# Fitting a nanobody to a marsupial lectin

How can a binder cover oily side chains while satisfying the polar groups around them? That is the problem posed by this site on C-type lectin domain family 4 member K-like, from Metatheria. Every structure and outcome here comes from computation, with nothing measured.

Target, possibly a single domain: MNLEIKTLKDSLEKVNTTYNVLRQQHEILMKRDSLTWKIYSGNLYYFSYDIKSWEEAEKFCVSQNSHLASVTSVGEQEFLYKTLKGERHWIGLNDRHTEDTWTWEDGTIYDAVQSKGFWIPGQPTNYQGKEDCVEIKIESLASWNDENCELKYKFICKSPLGP

Starting nanobody: DVQLQASGGGSVQAGGSLRLSCVASQNIVYDYVMGWYRQVPGSQRERVALILRDETYYAGSVEGRFTISRDNAKNSIYLQMNNLKPEDSAVYYCRALGDGSYWGQGTQVTVSS

The predicted pose of the binder on its target:
Amino acid sequence: MNLEIKTLKDSLEKVNTTYNVLRQQHEILMKRDSLTWKIYSGNLYYFSYDIKSWEEAEKFCVSQNSHLASVTSVGEQEFLYKTLKGERHWIGLNDRHTEDTWTWEDGTIYDAVQSKGFWIPGQPTNYQGKEDCVEIKIESLASWNDENCELKYKFICKSPLGP
Amino acid sequence: DVQLQASGGGSVQAGGSLRLSCVASQNIVYDYVMGWYRQVPGSQRERVALILRDETYYAGSVEGRFTISRDNAKNSIYLQMNNLKPEDSAVYYCRALGDGSYWGQGTQVTVSS
């Protein structure tokens, strides 16, 4: 009887210890998954939790020594859309200055051939000439949509980390 | 909230060395992007060095002279600054980038000719 009680108490203590370790590990993994600042391929990215118009988002990124993100490779596009998990986010592509002339706000040269596969099929549509800004809209490689710049979405800032 | 305490600033002659320290209030220095920034009056804070896990990044102006490092057990990062130049004079800030952006208080570094 007394030996059985001791064996149960020892087992309970081991279970409780294991539970606390697993709980702490789970909390660490959940915290890492919620991080809004990330590094990928020599760039620092901020994934906002707030929503802003495109212009307000760019102003915020500039205040952080960055710009709304450019996308220059399949790997970068993949990193972004998987990180966003289907939530709509502004990126730096726009044709605000000249209709149908897409430019990256950070000064990166837009390559239409390379970028063709990143647009949602049938986009850009530029509905009534009012959709001058680009968002990542869905969790897919082909996820870009032109949209009204005044709408408020989450956004992505990007800053190169230098040579 | 994360709190950061920077220290180690001071005055040195050109060519000298200083070591800055930054202690975090939480166990974050491995998982957050940690770094050092500096600011001269009238300018924006400029990035000097970043560390994330085993990767480090430096501004071109300090590469080869400055080394960022981390001690996970002490929740701390450091900036070893060698061969200091007058243009390195600034207020230095540590920063943690994770679930938000957190700044330490500045520590003044002054390098005289």

Numbering is sequential along each chain, not by an antibody scheme. The target offers hydrophobic L35, W37, I39, L44 and L161, bordered by charged R32 and polar Q64 and N65. Each step modifies the best design so far.

## Step 1: Y57W

Is Y57W predicted to enhance affinity, reduce it or be neutral?

Result: Reduce it. In CDR2, tyrosine touches target I39 and L161, but tryptophan keeps only L161. Although binder V33 and L50 gain packing, R95 and G98 each lose a hydrogen bond, suggesting that the larger ring unsettles the fit.

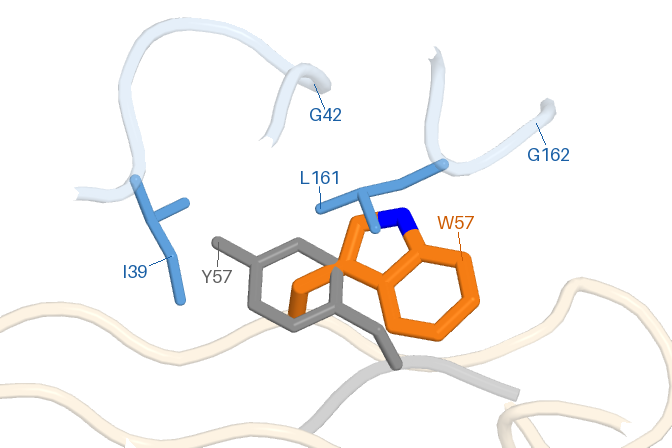
Y57W, with the old side chain gray, the new one orange, and target residues including I39 and L161 blue. These views use one predicted model apiece and draw its polar contacts as dashes; the text counts only contacts that most of the models share.

## Step 2: D31N+Y57L

Is D31N+Y57L predicted to bind worse than the best design so far?

Result: Yes, far worse, with no reliable pose. CDR1 gives up the charge that pairs with target R32, and position 57 loses its ring. Either could be responsible.

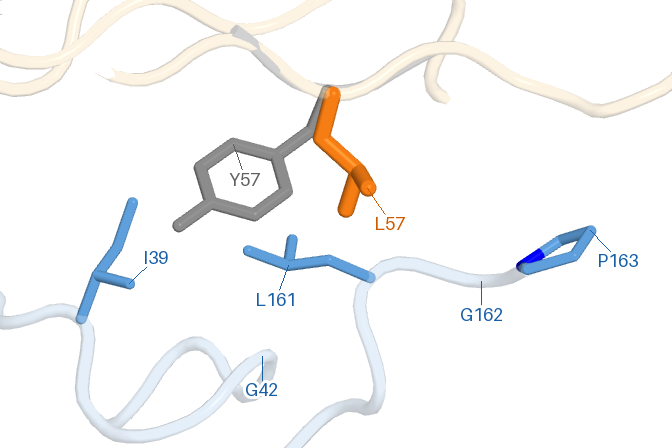
Y57L overlaid on the earlier pose, near target I39 and L161.

## Step 3: D31T+L97F

Would ordering D31T+L97F be expected to give a better binder?

Result: No, a much worse one, whose placement is uncertain. Threonine cannot form the salt bridge to target R32, and phenylalanine may crowd target W37 and L44, where CDR3's leucine sits. Their effects cannot be separated here.

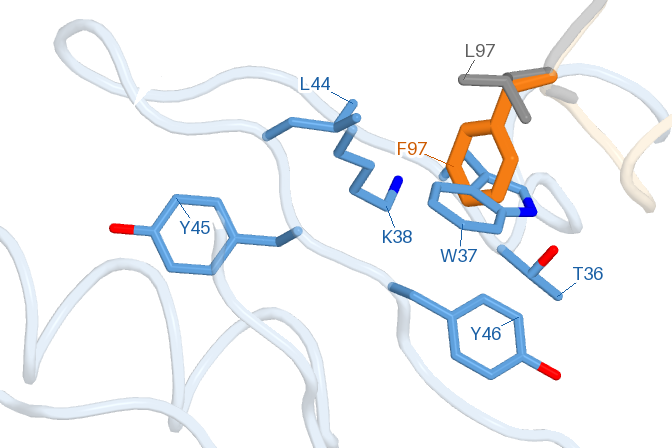
L97F overlaid on the earlier pose, near target W37 and L44.

## Step 4: V33M+R53D

Does V33M+R53D change predicted binding at all?

Result: Yes, it weakens it greatly, and no convincing pose emerges. Aspartate in CDR2 should relieve repulsion from target R32, while methionine lengthens a compact CDR1 contact with target I39 and L44. Crowding is plausible, but neither swap is isolated.

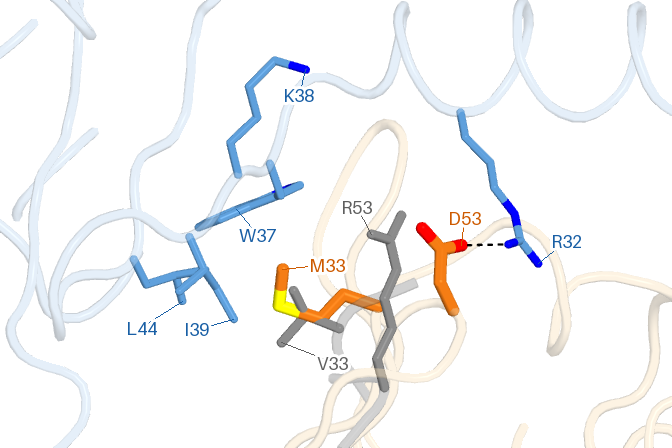
V33M+R53D beside target R32, I39 and L44.

## Step 5: G100A

How should G100A's predicted effect on affinity be classified?

Result: Strongly reducing, with no dependable pose. This CDR3 glycine only grazes target T36 and W37. The loop may need its backbone freedom, or lack room for even a methyl group.

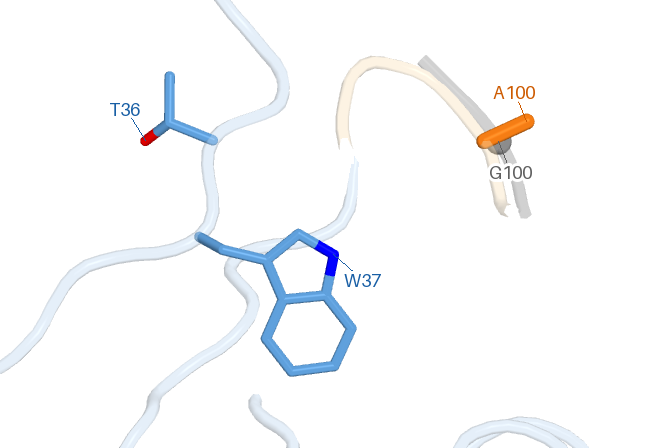
G100A beside target T36 and W37.

## Step 6: Y57L

Is Y57L alone modelled as worse than the best design so far?

Result: Yes, far worse, again without a trustworthy pose. This swap suffices to reproduce step 2's loss. Leucine is hydrophobic but probably too small to replace a ring spanning target I39 and L161.

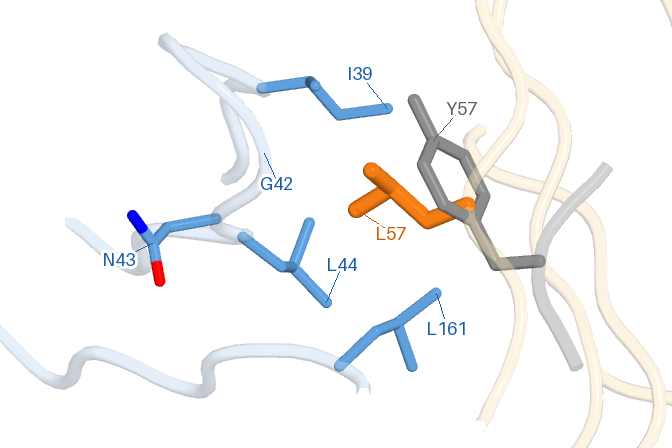
Y57L near target I39, G42 and L161.

## Step 7: L52F+Y57W

Would L52F+Y57W be expected to deliver a better binder?

Result: Yes, a better one, and both swaps carry forward. In CDR2, F52 keeps leucine's contact with target I39, and W57 reaches both I39 and L161. Binder framework residue Q44 gains hydrogen bonds to target N65 and the S63 backbone, and rests against N65.

Since Y57W alone does worse, phenylalanine makes the difference, perhaps by helping seat the tryptophan. Whether it helps on its own is untested.

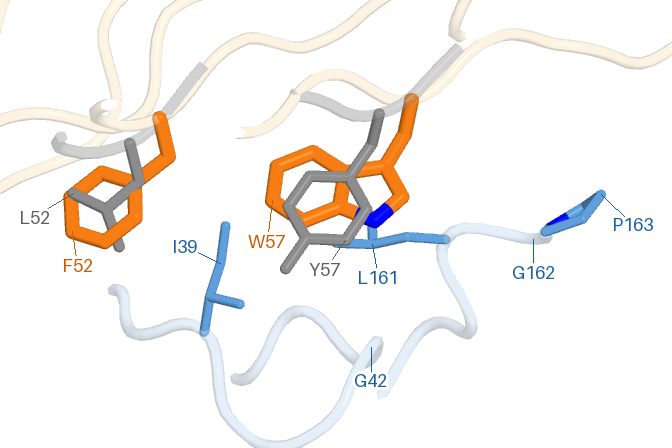
L52F+Y57W beside target I39 and L161.

## Step 8: D99S

Does D99S do anything to computed binding?

Result: Yes, it weakens it sharply. This CDR3 aspartate brushes target S34, L35 and T36; serine brushes only L35. The binder shifts and loses its Q44 contacts. Such light touches explain little, so aspartate may help shape the loop.

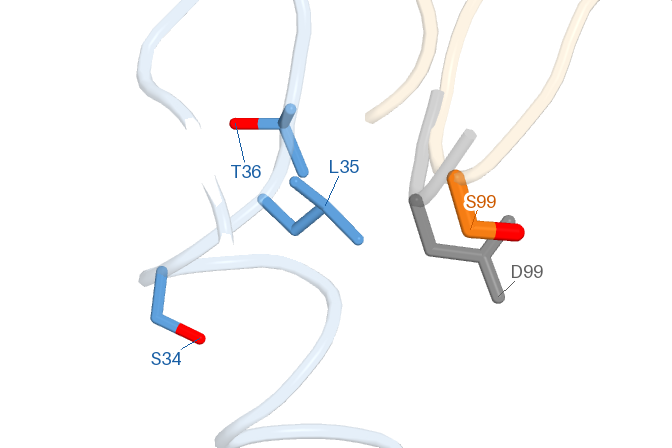
D99S beside target S34, L35 and T36.

## Step 9: W57L+D99L

Is W57L+D99L expected to raise, lower or preserve affinity?

Result: Lower it greatly, leaving the pose unresolved. The ring over target I39 and L161 disappears along with CDR3's aspartate. Both positions have already proved sensitive, so either could account for this.

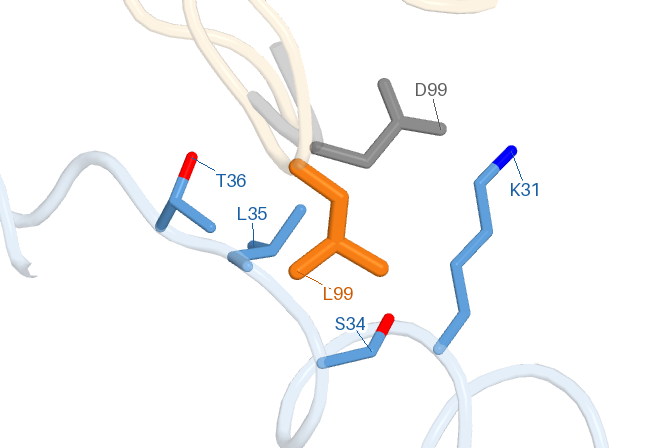
D99L overlaid on the earlier pose, near target S34, L35 and T36.

## Step 10: L97F

Is L97F predicted to be worse than the best design so far?

Result: Yes, far worse. Phenylalanine still lies against target W37 and L44, but the binder moves and its Q44 contacts vanish. The rigid ring apparently fits only at a cost elsewhere.

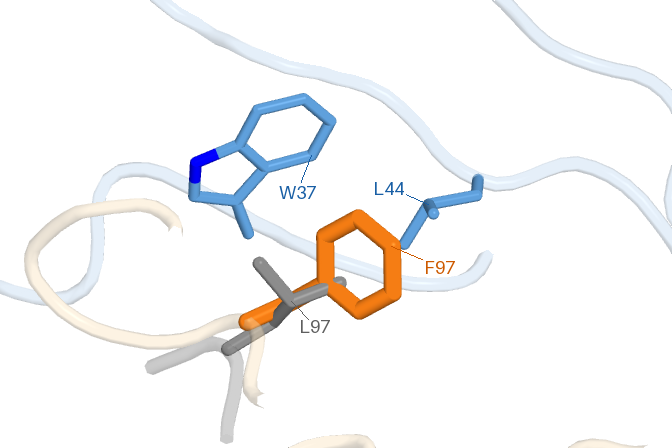
L97F beside target W37 and L44.

## Step 11: G98Y

Would ordering G98Y improve predicted binding?

Result: No, it makes it much worse. This CDR3 glycine hydrogen-bonds through its backbone to target T36 and W37. Tyrosine loses those bonds and merely skims L35, probably because its bulk holds the backbones apart. New CDR1 packing in the shifted pose does not compensate.

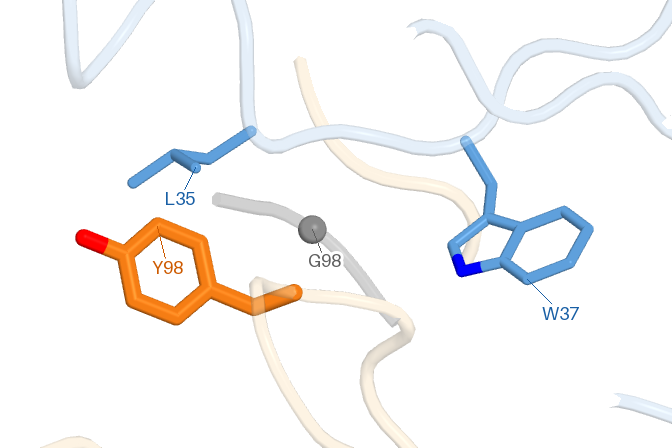
G98Y beside target L35 and W37.

## Step 12: W57A+L97V

Does W57A+L97V affect modelled binding?

Result: Yes, it weakens it severely, and the binder docks differently. Alanine scarcely reaches target I39, while valine leaves target W37 and L44 for a glancing contact with L161. Two hydrophobic anchors shrink together, so the blame cannot be divided.

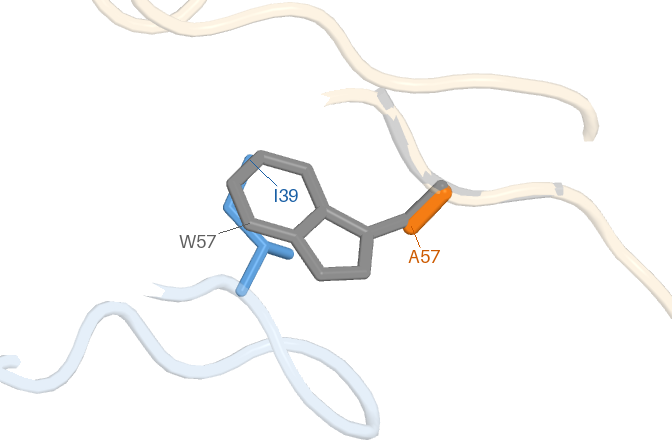
W57A near target I39, with the old binder overlaid on the new pose.

## Step 13: R95M

Is R95M computed to be affinity-enhancing, affinity-reducing or neutral?

Result: Strongly affinity-reducing, with no credible pose. Arginine at the base of CDR3 hydrogen-bonds to target Q64. Methionine is long but lacks the donor groups and charge, a likely cause of the loss.

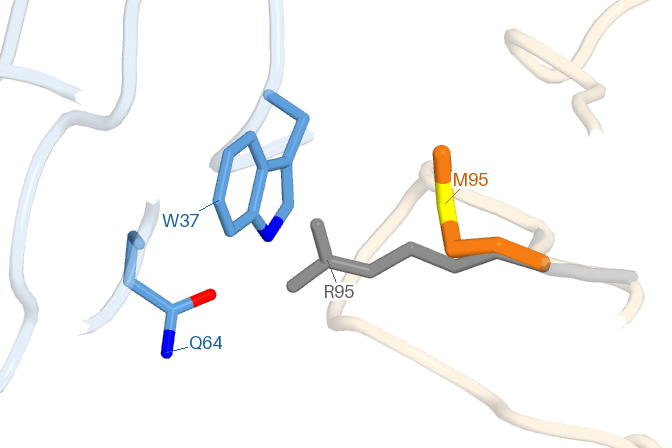
R95M overlaid on the earlier pose, near target W37 and Q64.

## Step 14: W57D+D99L

Is W57D+D99L expected to bind worse than the best design so far?

Result: Yes, far worse. In a different pose, D57 touches target I39 and hydrogen-bonds to the S41 and G42 backbone, but abandons L161. Binder L99 finds no lasting partner. The new bonds evidently do not offset the combined losses.

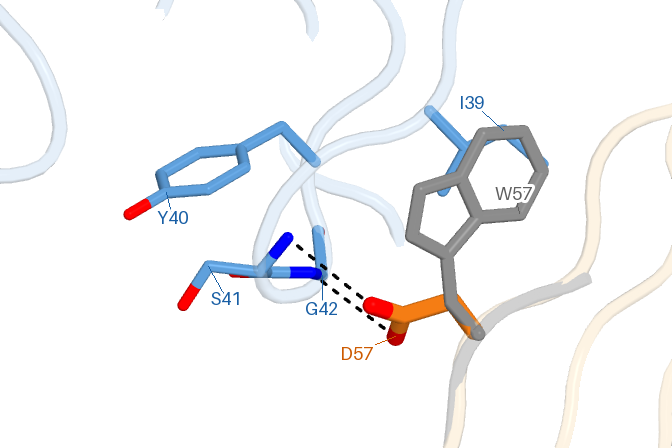
W57D near target I39, S41 and G42, with the old binder overlaid on the new pose.

## Step 15: S101N

Would S101N be expected to make a better binder?

Result: No, a much worse one. This CDR3 serine nestles against target W37, whereas asparagine makes no consistent contact. The binder slides and its Q44 loses hold, suggesting that the amide suits this spot poorly.

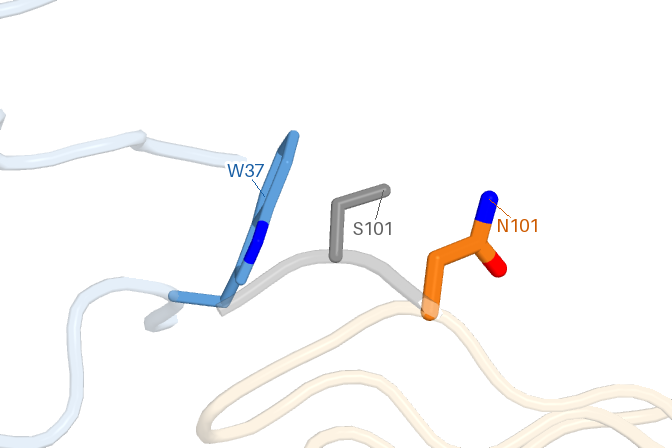
S101N beside target W37.

## Step 16: W57Q+S101G

Does W57Q+S101G alter predicted binding?

Result: Yes, it weakens it. Glutamine retains target L161 but not I39, and glycine lets go of target W37. As the pose shifts, binder Q44 loses its contacts, but binder Y32 gains hydrogen bonds to target D33 and the M30 backbone, which may cushion the loss.

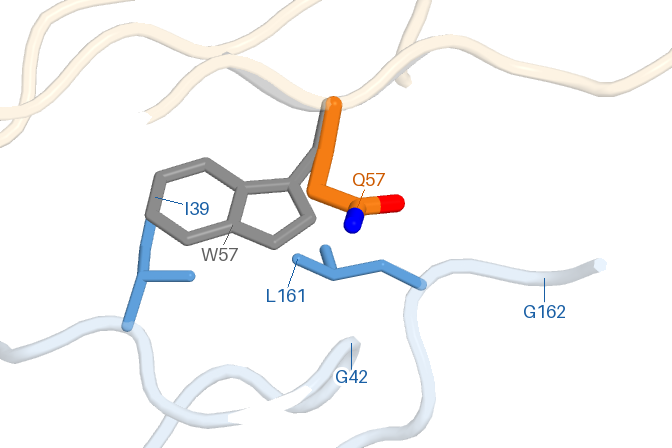
W57Q near target I39 and L161, with the old binder overlaid on the new pose.

## Step 17: G100H

Which way does G100H move predicted affinity, if at all?

Result: Far downward. Histidine trades slight contact with target T36 and W37 for slight contact with Y49. Binder W57 gains a hydrogen bond to the target's L161 backbone, but binder Q44 disengages. As with alanine, the loop seems to need glycine.

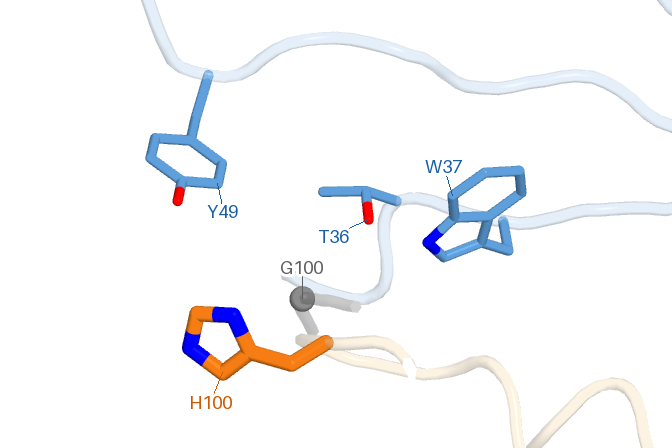
G100H near target T36, W37 and Y49.

## Step 18: Y58P

Is Y58P modelled as worse than the best design so far?

Result: No, it is better, and the swap is kept. This CDR2 tyrosine hardly touches target L161, proline has no steady contact, and binder Q44 stops packing against target N65. The contacts do not explain the gain; proline may stiffen the backbone beside W57.

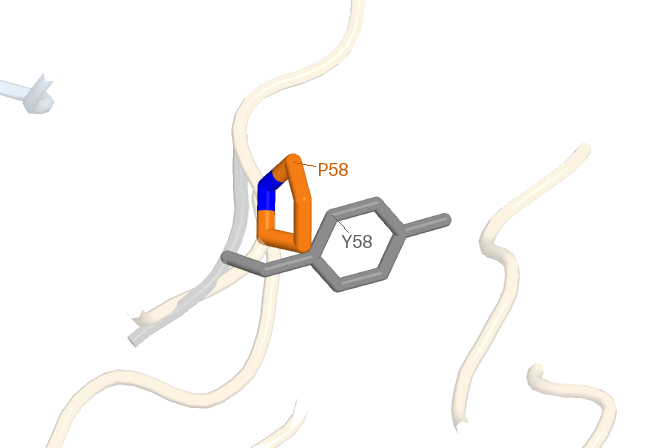
Close-up of Y58P, with no target residue near enough to draw.

## What this target wants

The best design overall carries L52F+Y57W+Y58P. It is predicted to bind far better than the start, with moderate confidence in its interface.

Final sequence: DVQLQASGGGSVQAGGSLRLSCVASQNIVYDYVMGWYRQVPGSQRERVALIFRDETWPAGSVEGRFTISRDNAKNSIYLQMNNLKPEDSAVYYCRALGDGSYWGQGTQVTVSS

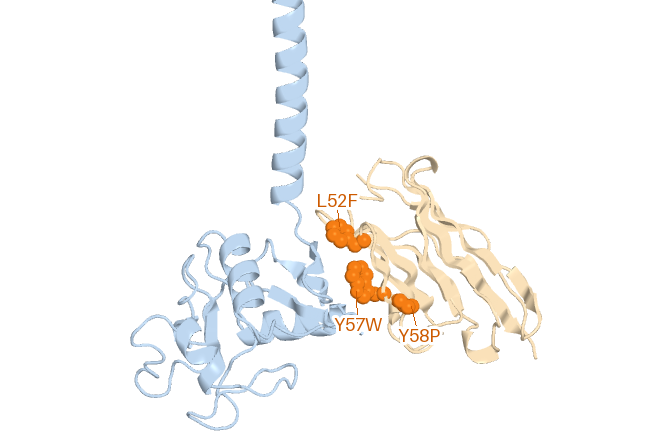
The final complex, with the target pale blue, the binder pale orange and side chains that differ from the start as orange spheres.

The predictions favor an aromatic CDR2 over target I39 and L161: F52 together with W57, followed by proline. In CDR3 they favor R95 for target Q64, leucine at 97 for target W37 and L44, and glycine at 98 for backbone bonds to target T36 and W37. Binder D99, G100 and S101 look worth preserving despite their modest contacts. Binder D31 supplies a salt bridge to target R32 and V33 a compact hydrophobic contact, though neither is varied alone.

The predictions argue against losing the ring at 57, enlarging 97, adding side chains to CDR3's glycines, or accepting new contacts that displace the binder.